Designing a minibinder against a Microbacteriaceae acetyltransferase

The target is an acetyltransferase from Microbacteriaceae: MAEQDTGARHVARDGRVYRTEVVGWDDPRGARIRAAMEAEMDVRYEGRHADDPDWPAKAAVAFDPADVEAVVLLVLDGDDRDAAAHGVIRHLGDELELKKVVVDPAHRGTGLARVLMAELERVARERGARRLILQTGDRQPDAIQLYATAGWLPIDVYPPYIPVTNSVCFEKPLG

The starting minibinder is: RTLKQMYRLLSYPDFPPEFQEKLKKIYEEAVKLYEKFGGDEENEEYLKQQEKIFEKFDALLEEFYEKNVKKVDRVVN

This is the structural model for those sequences.
């Protein structure tokens, strides 16, 4: 397990203080927040799969835990039993890609998503990546707006998402 | 940052019209500057003026973040 950053703490707008932890895929807090995220996504997309011509291609896009480079959590300082925010850095060919990026609903509204993105970028940079990439769906306007305002830049759709209609893809150069 | 990337942001339908209008003005300034200098990345005056346009672009994105994005504070992909 990578050492935690002992530098500056992350202070949210409401005064709560968070720490970054870099963990493995099997960390139980990561598993729980991923499960909650999947449940939220299931509700958000309920009934939409029947009308989505890309669903077969989306369902075919595999996520293999063996490709995980790092899982990044934000946890409350002083109470690390659950993750407040989560993201995965995985290998996709010669690139590093962000997947499963989420802020727990109880921790939204204070700017924590931007902190999470910055920490994912820092970890990827430390791992030698020259950029990060990500894909989201065009039915994720809140994610699209966050990435655009966090300095992520639009790029062409990349494999395996080319058959996934309405993909929106971004890069973040890590110079 | 590139002209192509600014143009793509204009095309995303979920941004409010007033944001798209402001971004379009900045994009048009960037296009005019590119045309004036032929995109000459070795020209110091071009680079100075380009940087000012990127500053406007960054400021617009930050304004939009503060007004519309921070309160949602949700990321999923």
């Amino acid at each position: 397990m990578a050492e935690q950053d002992t530098g500056a703490r992350h202070v949210a707008r409401d005064g709560r203080v968070y720490r970054t932890e870099v963990v493995g895929w099997d960390d139980p807090r990561g598993a729980r927040i991923r499960a909650a995220m999947e449940a939220e996504m299931d509700v958000r997309y309920e009934g939409r799969h029947a009308d989505d011509p890309d669903w077969p291609a989306k369902a075919a896009v595999a996520f293999d835990p063996a490709d995980v480079e790092a899982v990044v959590l934000l946890v409350l300082d002083g109470d690390d039993r659950d993750a407040a925010a989560h993201g995965v850095i995985r290998h996709l060919g010669d690139e590093l890609e962000l997947k499963k990026v989420v802020v727990d609903p109880a921790h939204r509204g204070t700017g924590l998503a931007r902190v999470l993105m910055a920490e994912l970028e820092r970890v990827a940079r430390e791992r030698g990546a020259r950029r990060l990439i990500l894909q989201t769906g065009d039915r994720q306007p809140d994610a699209i707006q966050l990435y655009a305002t966090a300095g992520w830049l639009p790029i062409d759709v990349y494999p395996p998402y080319i058959p996934v209609t309405n993909s929106v893809c971004f890069e973040k150069p890590l110079g | 940052r590139t002209l192509k990337q600014m143009y793509r942001l204009l095309s995303y339908p979920d941004f409010p019209p007033e944001f798209q209008e402001k971004l379009k003005k900045i994009y048009e300034e960037a296009v005019k500057l590119y045309e004036k200098f032929g995109g000459d990345e070795e020209n110091e005056e071009y680079l100075k003026q380009q940087e000012k346009i990127f500053e406007k672009f960054d400021a617009l994105l930050e304004e939009f973040y503060e007004k519309n994005v921070k309160k949602v504070d949700r990321v999923v992909n």

Every structure and binding outcome here is a computational prediction, not a measurement.

Trial 1 makes L47K/V76I in the starting binder. L47, in helix 3, has no steady target contact, while V76, in the tail, touches target M37 and M41. Computed binding goes up, and this design becomes the current lead. I76 keeps a backbone hydrogen bond to target V101 and also reaches E40, whereas K47 stays off the interface. A fuller fit against the methionines may be responsible, but the mutations are not tested separately.

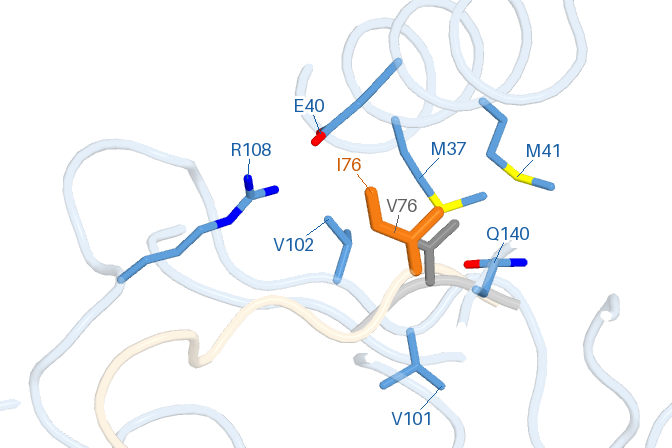
V76I near target M37, E40 and M41, with the old side chain gray, the new one orange and target residues blue. Only one of the repeated predictions is pictured each time, with dashes for its possible hydrogen bonds; a bond that most other predictions lack is treated as absent in the text.

Trial 2 tries F64M in helix 3, where the phenylalanine rests against target Q145 and T149. Computed binding goes down, so F64 stays. Methionine touches the same residues, but binder R1 and Q5 lose contacts with target L153 and P154. A rigid ring may seat the binder better than a flexible chain.

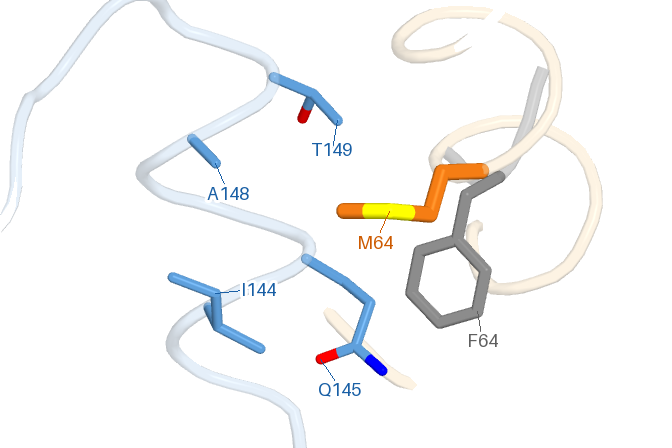
F64M beside target Q145 and T149.

Trial 3 is R8F/L61M. In helix 1, R8 forms a salt bridge with target D156 and a hydrogen bond to the I155 backbone; in helix 3, L61 touches target T149. The pair sends computed binding down and is dropped. F8 trades the polar bonds for contact with target I144 and F170, and M61 only grazes T149. Either change could account for the loss.

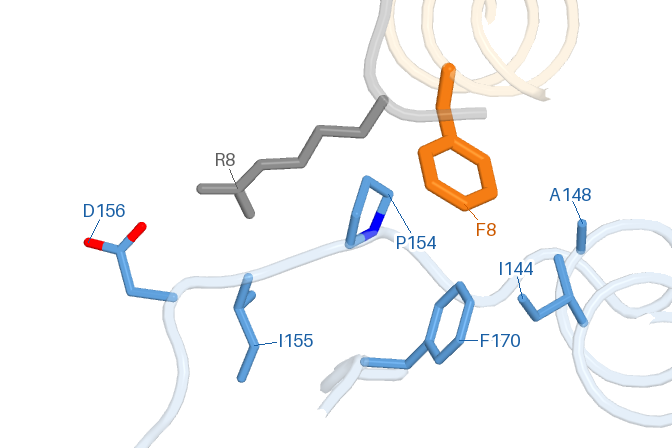
R8F among target I144, P154, D156 and F170.

Trial 4, E62A, changes a helix 3 glutamate that forms a salt bridge with target R114. Computed binding goes down sharply, and the current lead stands. Alanine makes no steady target contact, which suggests that the charge pair is an important anchor.

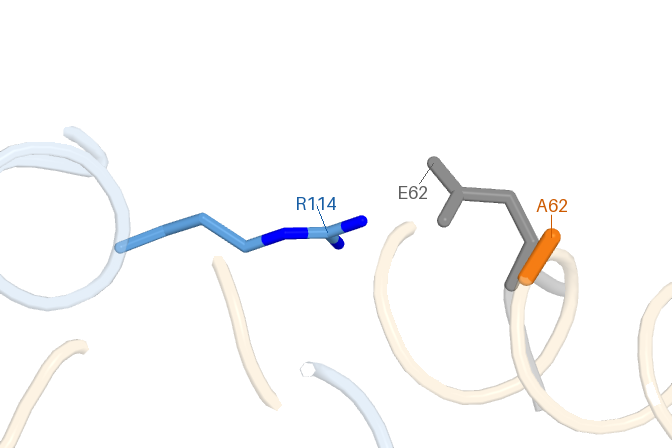
E62A opposite target R114.

In trial 5 the mutation is V75A, at a tail residue lying against target V101, V102, L146 and Y147. With alanine, computed binding goes down, so valine is retained. A75 only brushes these residues, probably because a lone methyl group cannot fill this hydrophobic site.

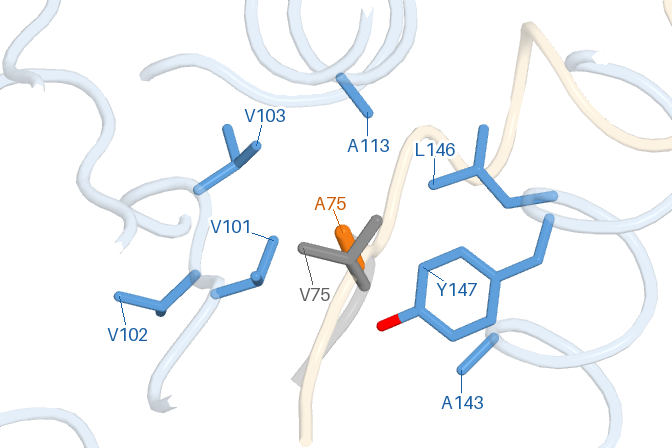
V75A among target V101, V102, L146 and Y147.

Trial 6 introduces Q5H in helix 1. Q5 touches target L153 and P154, and hydrogen bonds to the P154 backbone and E171. Computed binding is about unchanged, and the mutation is not kept. Histidine retains only the L153 contact, so the glutamine's hydrogen bonds appear to contribute little.

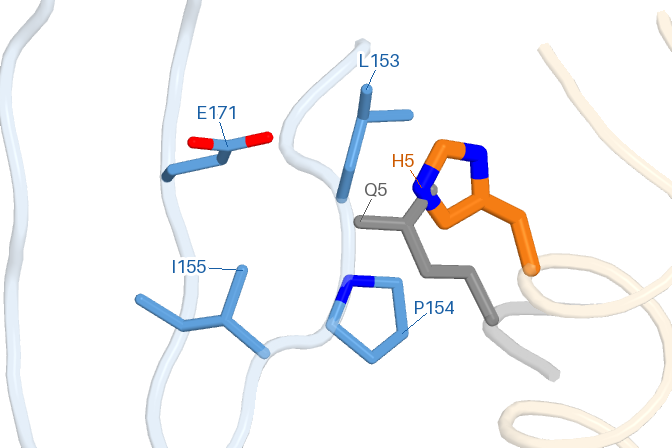
Q5H near target L153, P154 and E171.

Trial 7 returns to the binder's salt-bridge partner for target R114, this time with E62I. Computed binding goes down steeply, and E62 remains. Isoleucine just skims target T149 and cannot pair with arginine. Hydrophobic bulk seems no better than alanine as a substitute for the charge.

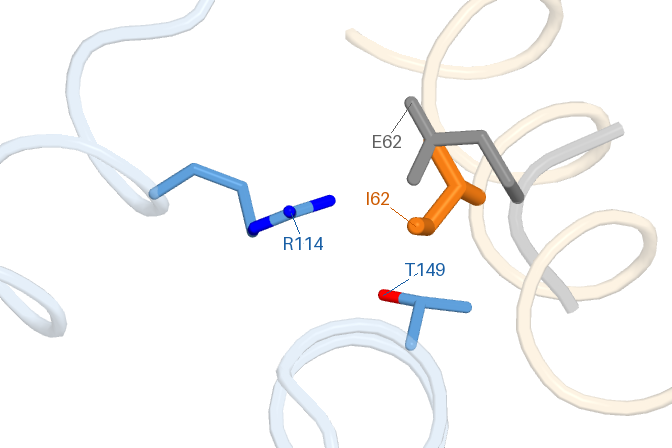
E62I near target R114 and T149.

Trial 8 combines E62Q/R74H. E62 pairs with target R114, while R74, at the end of helix 3, forms salt bridges with target E40 and D142 close to the like-charged R44 and R108. Computed binding goes down by a wide margin, and neither mutation is kept. Q62 hydrogen bonds to target R114, and H74 to target R44 and D142. Neutral hydrogen bonds probably replace the salt bridges poorly, though the loss cannot be divided between the sites.

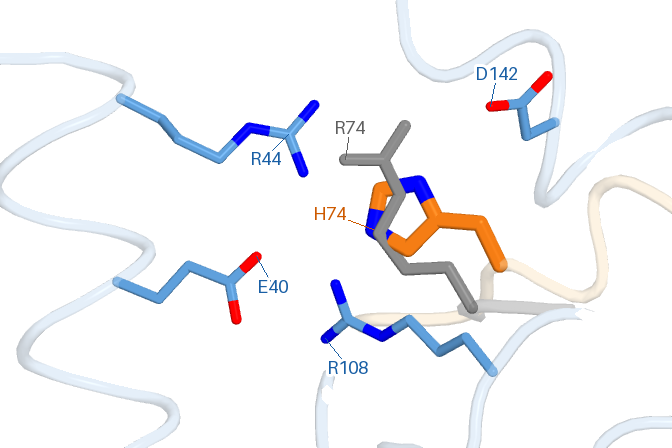
R74H among target E40, R44, R108 and D142.

Trial 9 makes D14V in the loop after helix 1. D14 touches target P141, and its backbone hydrogen bonds to Q145. Here computed binding goes up, and V14 joins the current lead. Valine keeps those interactions and adds packing against target I144 and Q145. The proline and isoleucine offer a nonpolar surface that likely suits valine better than a carboxylate, which prefers water.

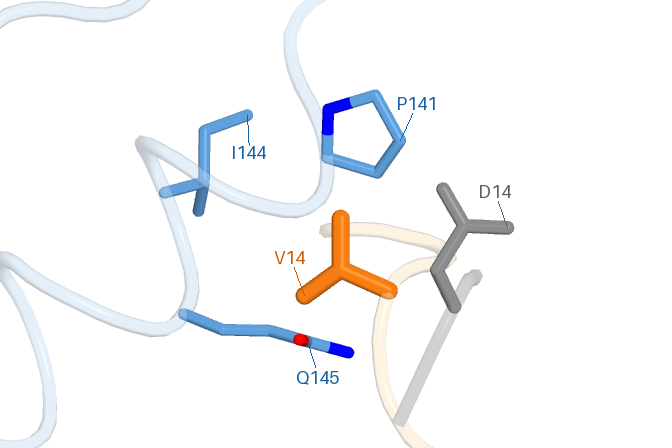
D14V against target P141, I144 and Q145.

Trial 10 tests V14I/N77F. V14 touches target P141, I144 and Q145; the terminal N77 hydrogen bonds to target Y147 and the backbones of L98 and K100. Computed binding goes down, leaving the current lead in place. I14 makes the same contacts as valine. F77 loses the L98 and Y147 bonds and lies against target L134, T136 and Y147. Those lost bonds might matter, but so might the extra bulk at binder position 14.

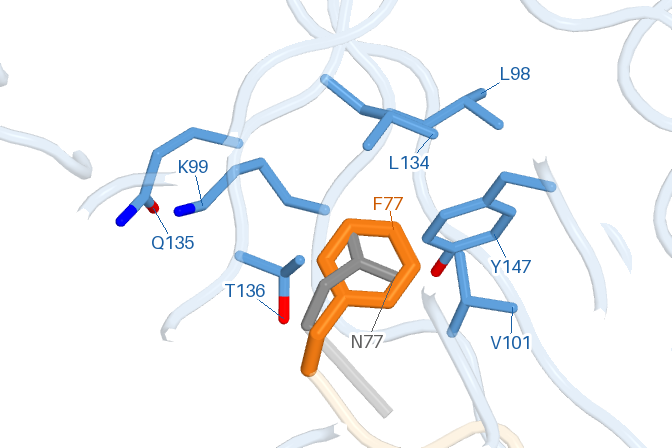
N77F among target L98, V101, L134, T136 and Y147.

Trial 11, K70E, reverses a charge in helix 3, where the lysine touches target T110 and G111. The reversal takes computed binding up and is carried forward. E70 lies against target G109 and forms no salt bridge, so direct contacts explain little. A negative charge may better suit a region containing target R13 and R108.

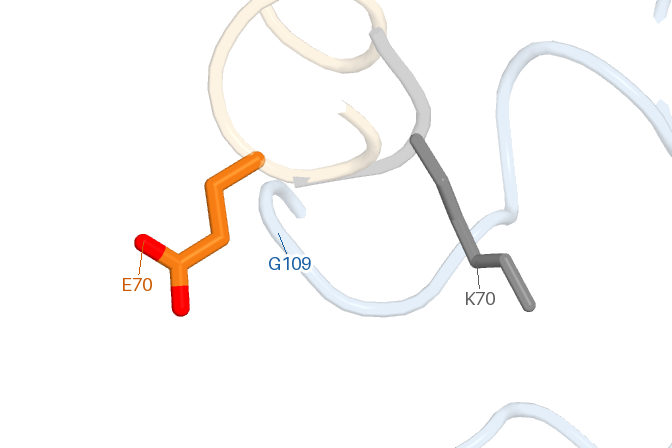
K70E beside target G109, with the old binder laid onto the new pose.

Trial 12 pairs V14A/E62Q, changing the valine at target P141, I144 and Q145 and the glutamate at target R114. Computed binding goes down, and both are discarded. A14 keeps its backbone bond to Q145 but no longer packs against it, and Q62 makes only glancing contact with R114. The result fits a need for charge at binder position 62, although this drop is smaller than the earlier ones there and neither mutation is isolated.

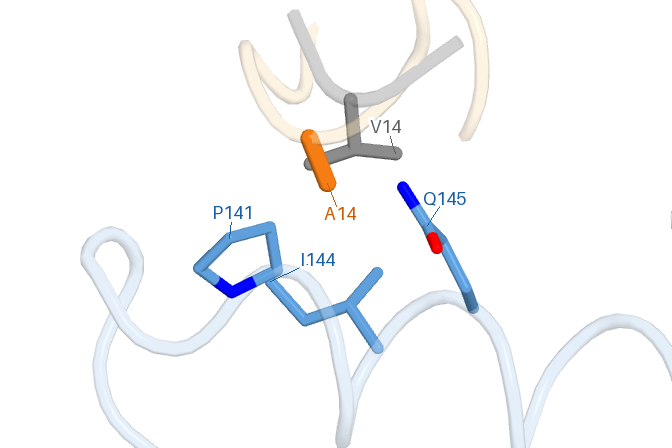
V14A beside target P141, I144 and Q145.

Trial 13 is D73Q, near the end of helix 3. D73 hydrogen bonds to the target backbone from G109 through A113, where a loop enters a helix. Computed binding goes down heavily, so D73 stays. Glutamine loses all these bonds and touches only target R108. Backbone NH groups at the start of a helix often cradle an anion, and a longer, neutral side chain probably cannot take its place.

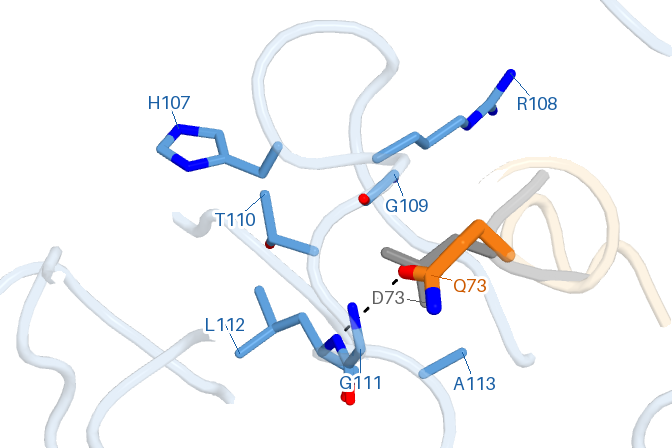
D73Q at the target segment from H107 to A113.

Trial 14 makes P13D/V72F. The loop residue P13 has no steady target contact, and V72, in helix 3, touches target Q145 and L146. Computed binding goes up, and both mutations enter the current lead. F72 also reaches target D142, and binder K71 gains a hydrogen bond to target Q145, while D13 finds no steady partner. The ring may cover the target helix more fully, but an effect of D13 on the binder's loop cannot be excluded.

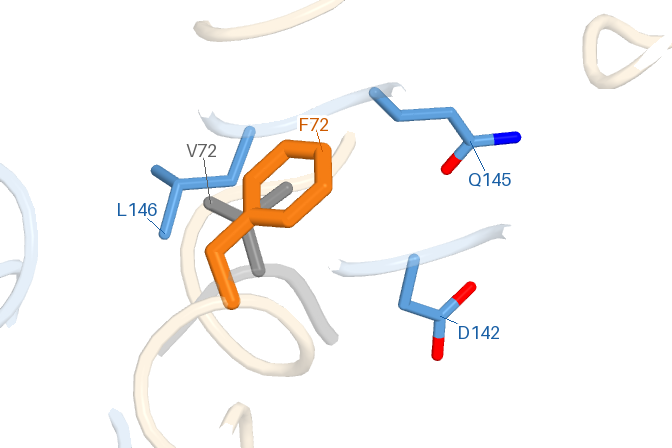
V72F against target D142, Q145 and L146.

Trial 15 tries K4F in helix 1, where the lysine lightly brushes target D156. Computed binding holds about level, and K4 is retained. The phenylalanine makes no steady target contact, suggesting that this position is too peripheral for a ring to help.

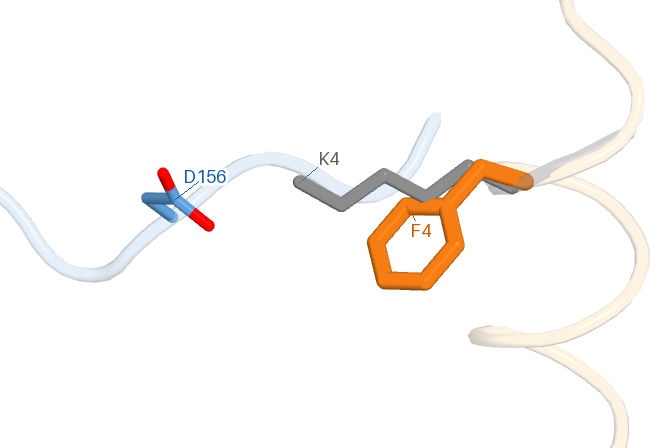
K4F near target D156.

Trial 16 is N77H. In the current lead, N77 hydrogen bonds to target T136 and Y147 and to the backbones of K100, V101 and Q135. There is little change in computed binding, and the mutation is not adopted. Histidine preserves the K100, V101 and Y147 bonds, adds one to the target L98 backbone, and touches K99, L134 and Q135. Its gains and losses appear to balance.

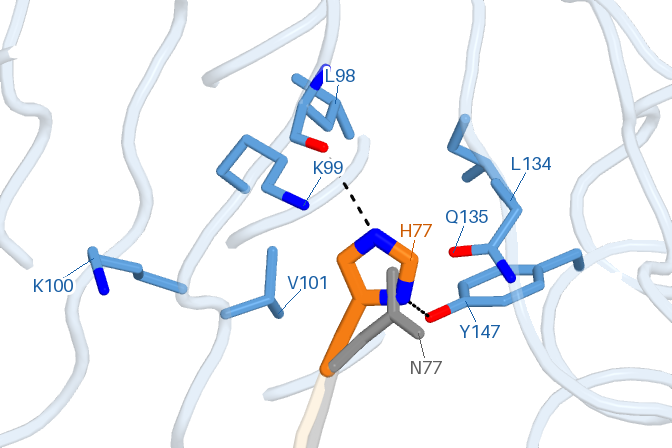
N77H among target L98, K100, V101, Q135 and Y147.

The best design overall comes from trial 14 and carries P13D/D14V/L47K/K70E/V72F/V76I. Its computed binding is far above that of the start, and its interface is predicted with confidence.

Its sequence is: RTLKQMYRLLSYDVFPPEFQEKLKKIYEEAVKLYEKFGGDEENEEYKKQQEKIFEKFDALLEEFYEKNVEKFDRVIN

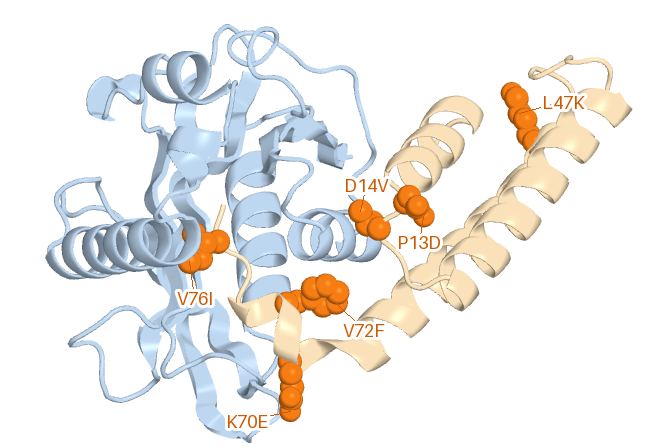
The final complex, with the target pale blue, the binder pale orange and side chains that differ from the start as orange spheres.

Against this target, the predictions most strongly favor acidic anchors on the binder: D73 for the target backbone from G109 to A113, and E62 for target R114. Every design that neutralizes either has lower computed binding. Glutamate is also preferred to lysine at binder position 70.

Around these anchors, the predictions favor well-fitted hydrophobic side chains: V14 against target P141 and I144, F64 against target Q145, and V75 against target L146. Binder F72 and I76 also belong to improved designs, though each arrives with a second mutation. At binder position 77, asparagine and histidine, both able to hydrogen bond to target Y147, serve about equally, and the mutations tried at positions 4 and 5 make little difference.

The predictions argue against returning aspartate to binder position 14, shrinking V75 to alanine or replacing F64 with methionine. Less certainly, because the evidence comes from paired mutations, they favor keeping binder R8, L61 and R74 and avoiding phenylalanine at position 77.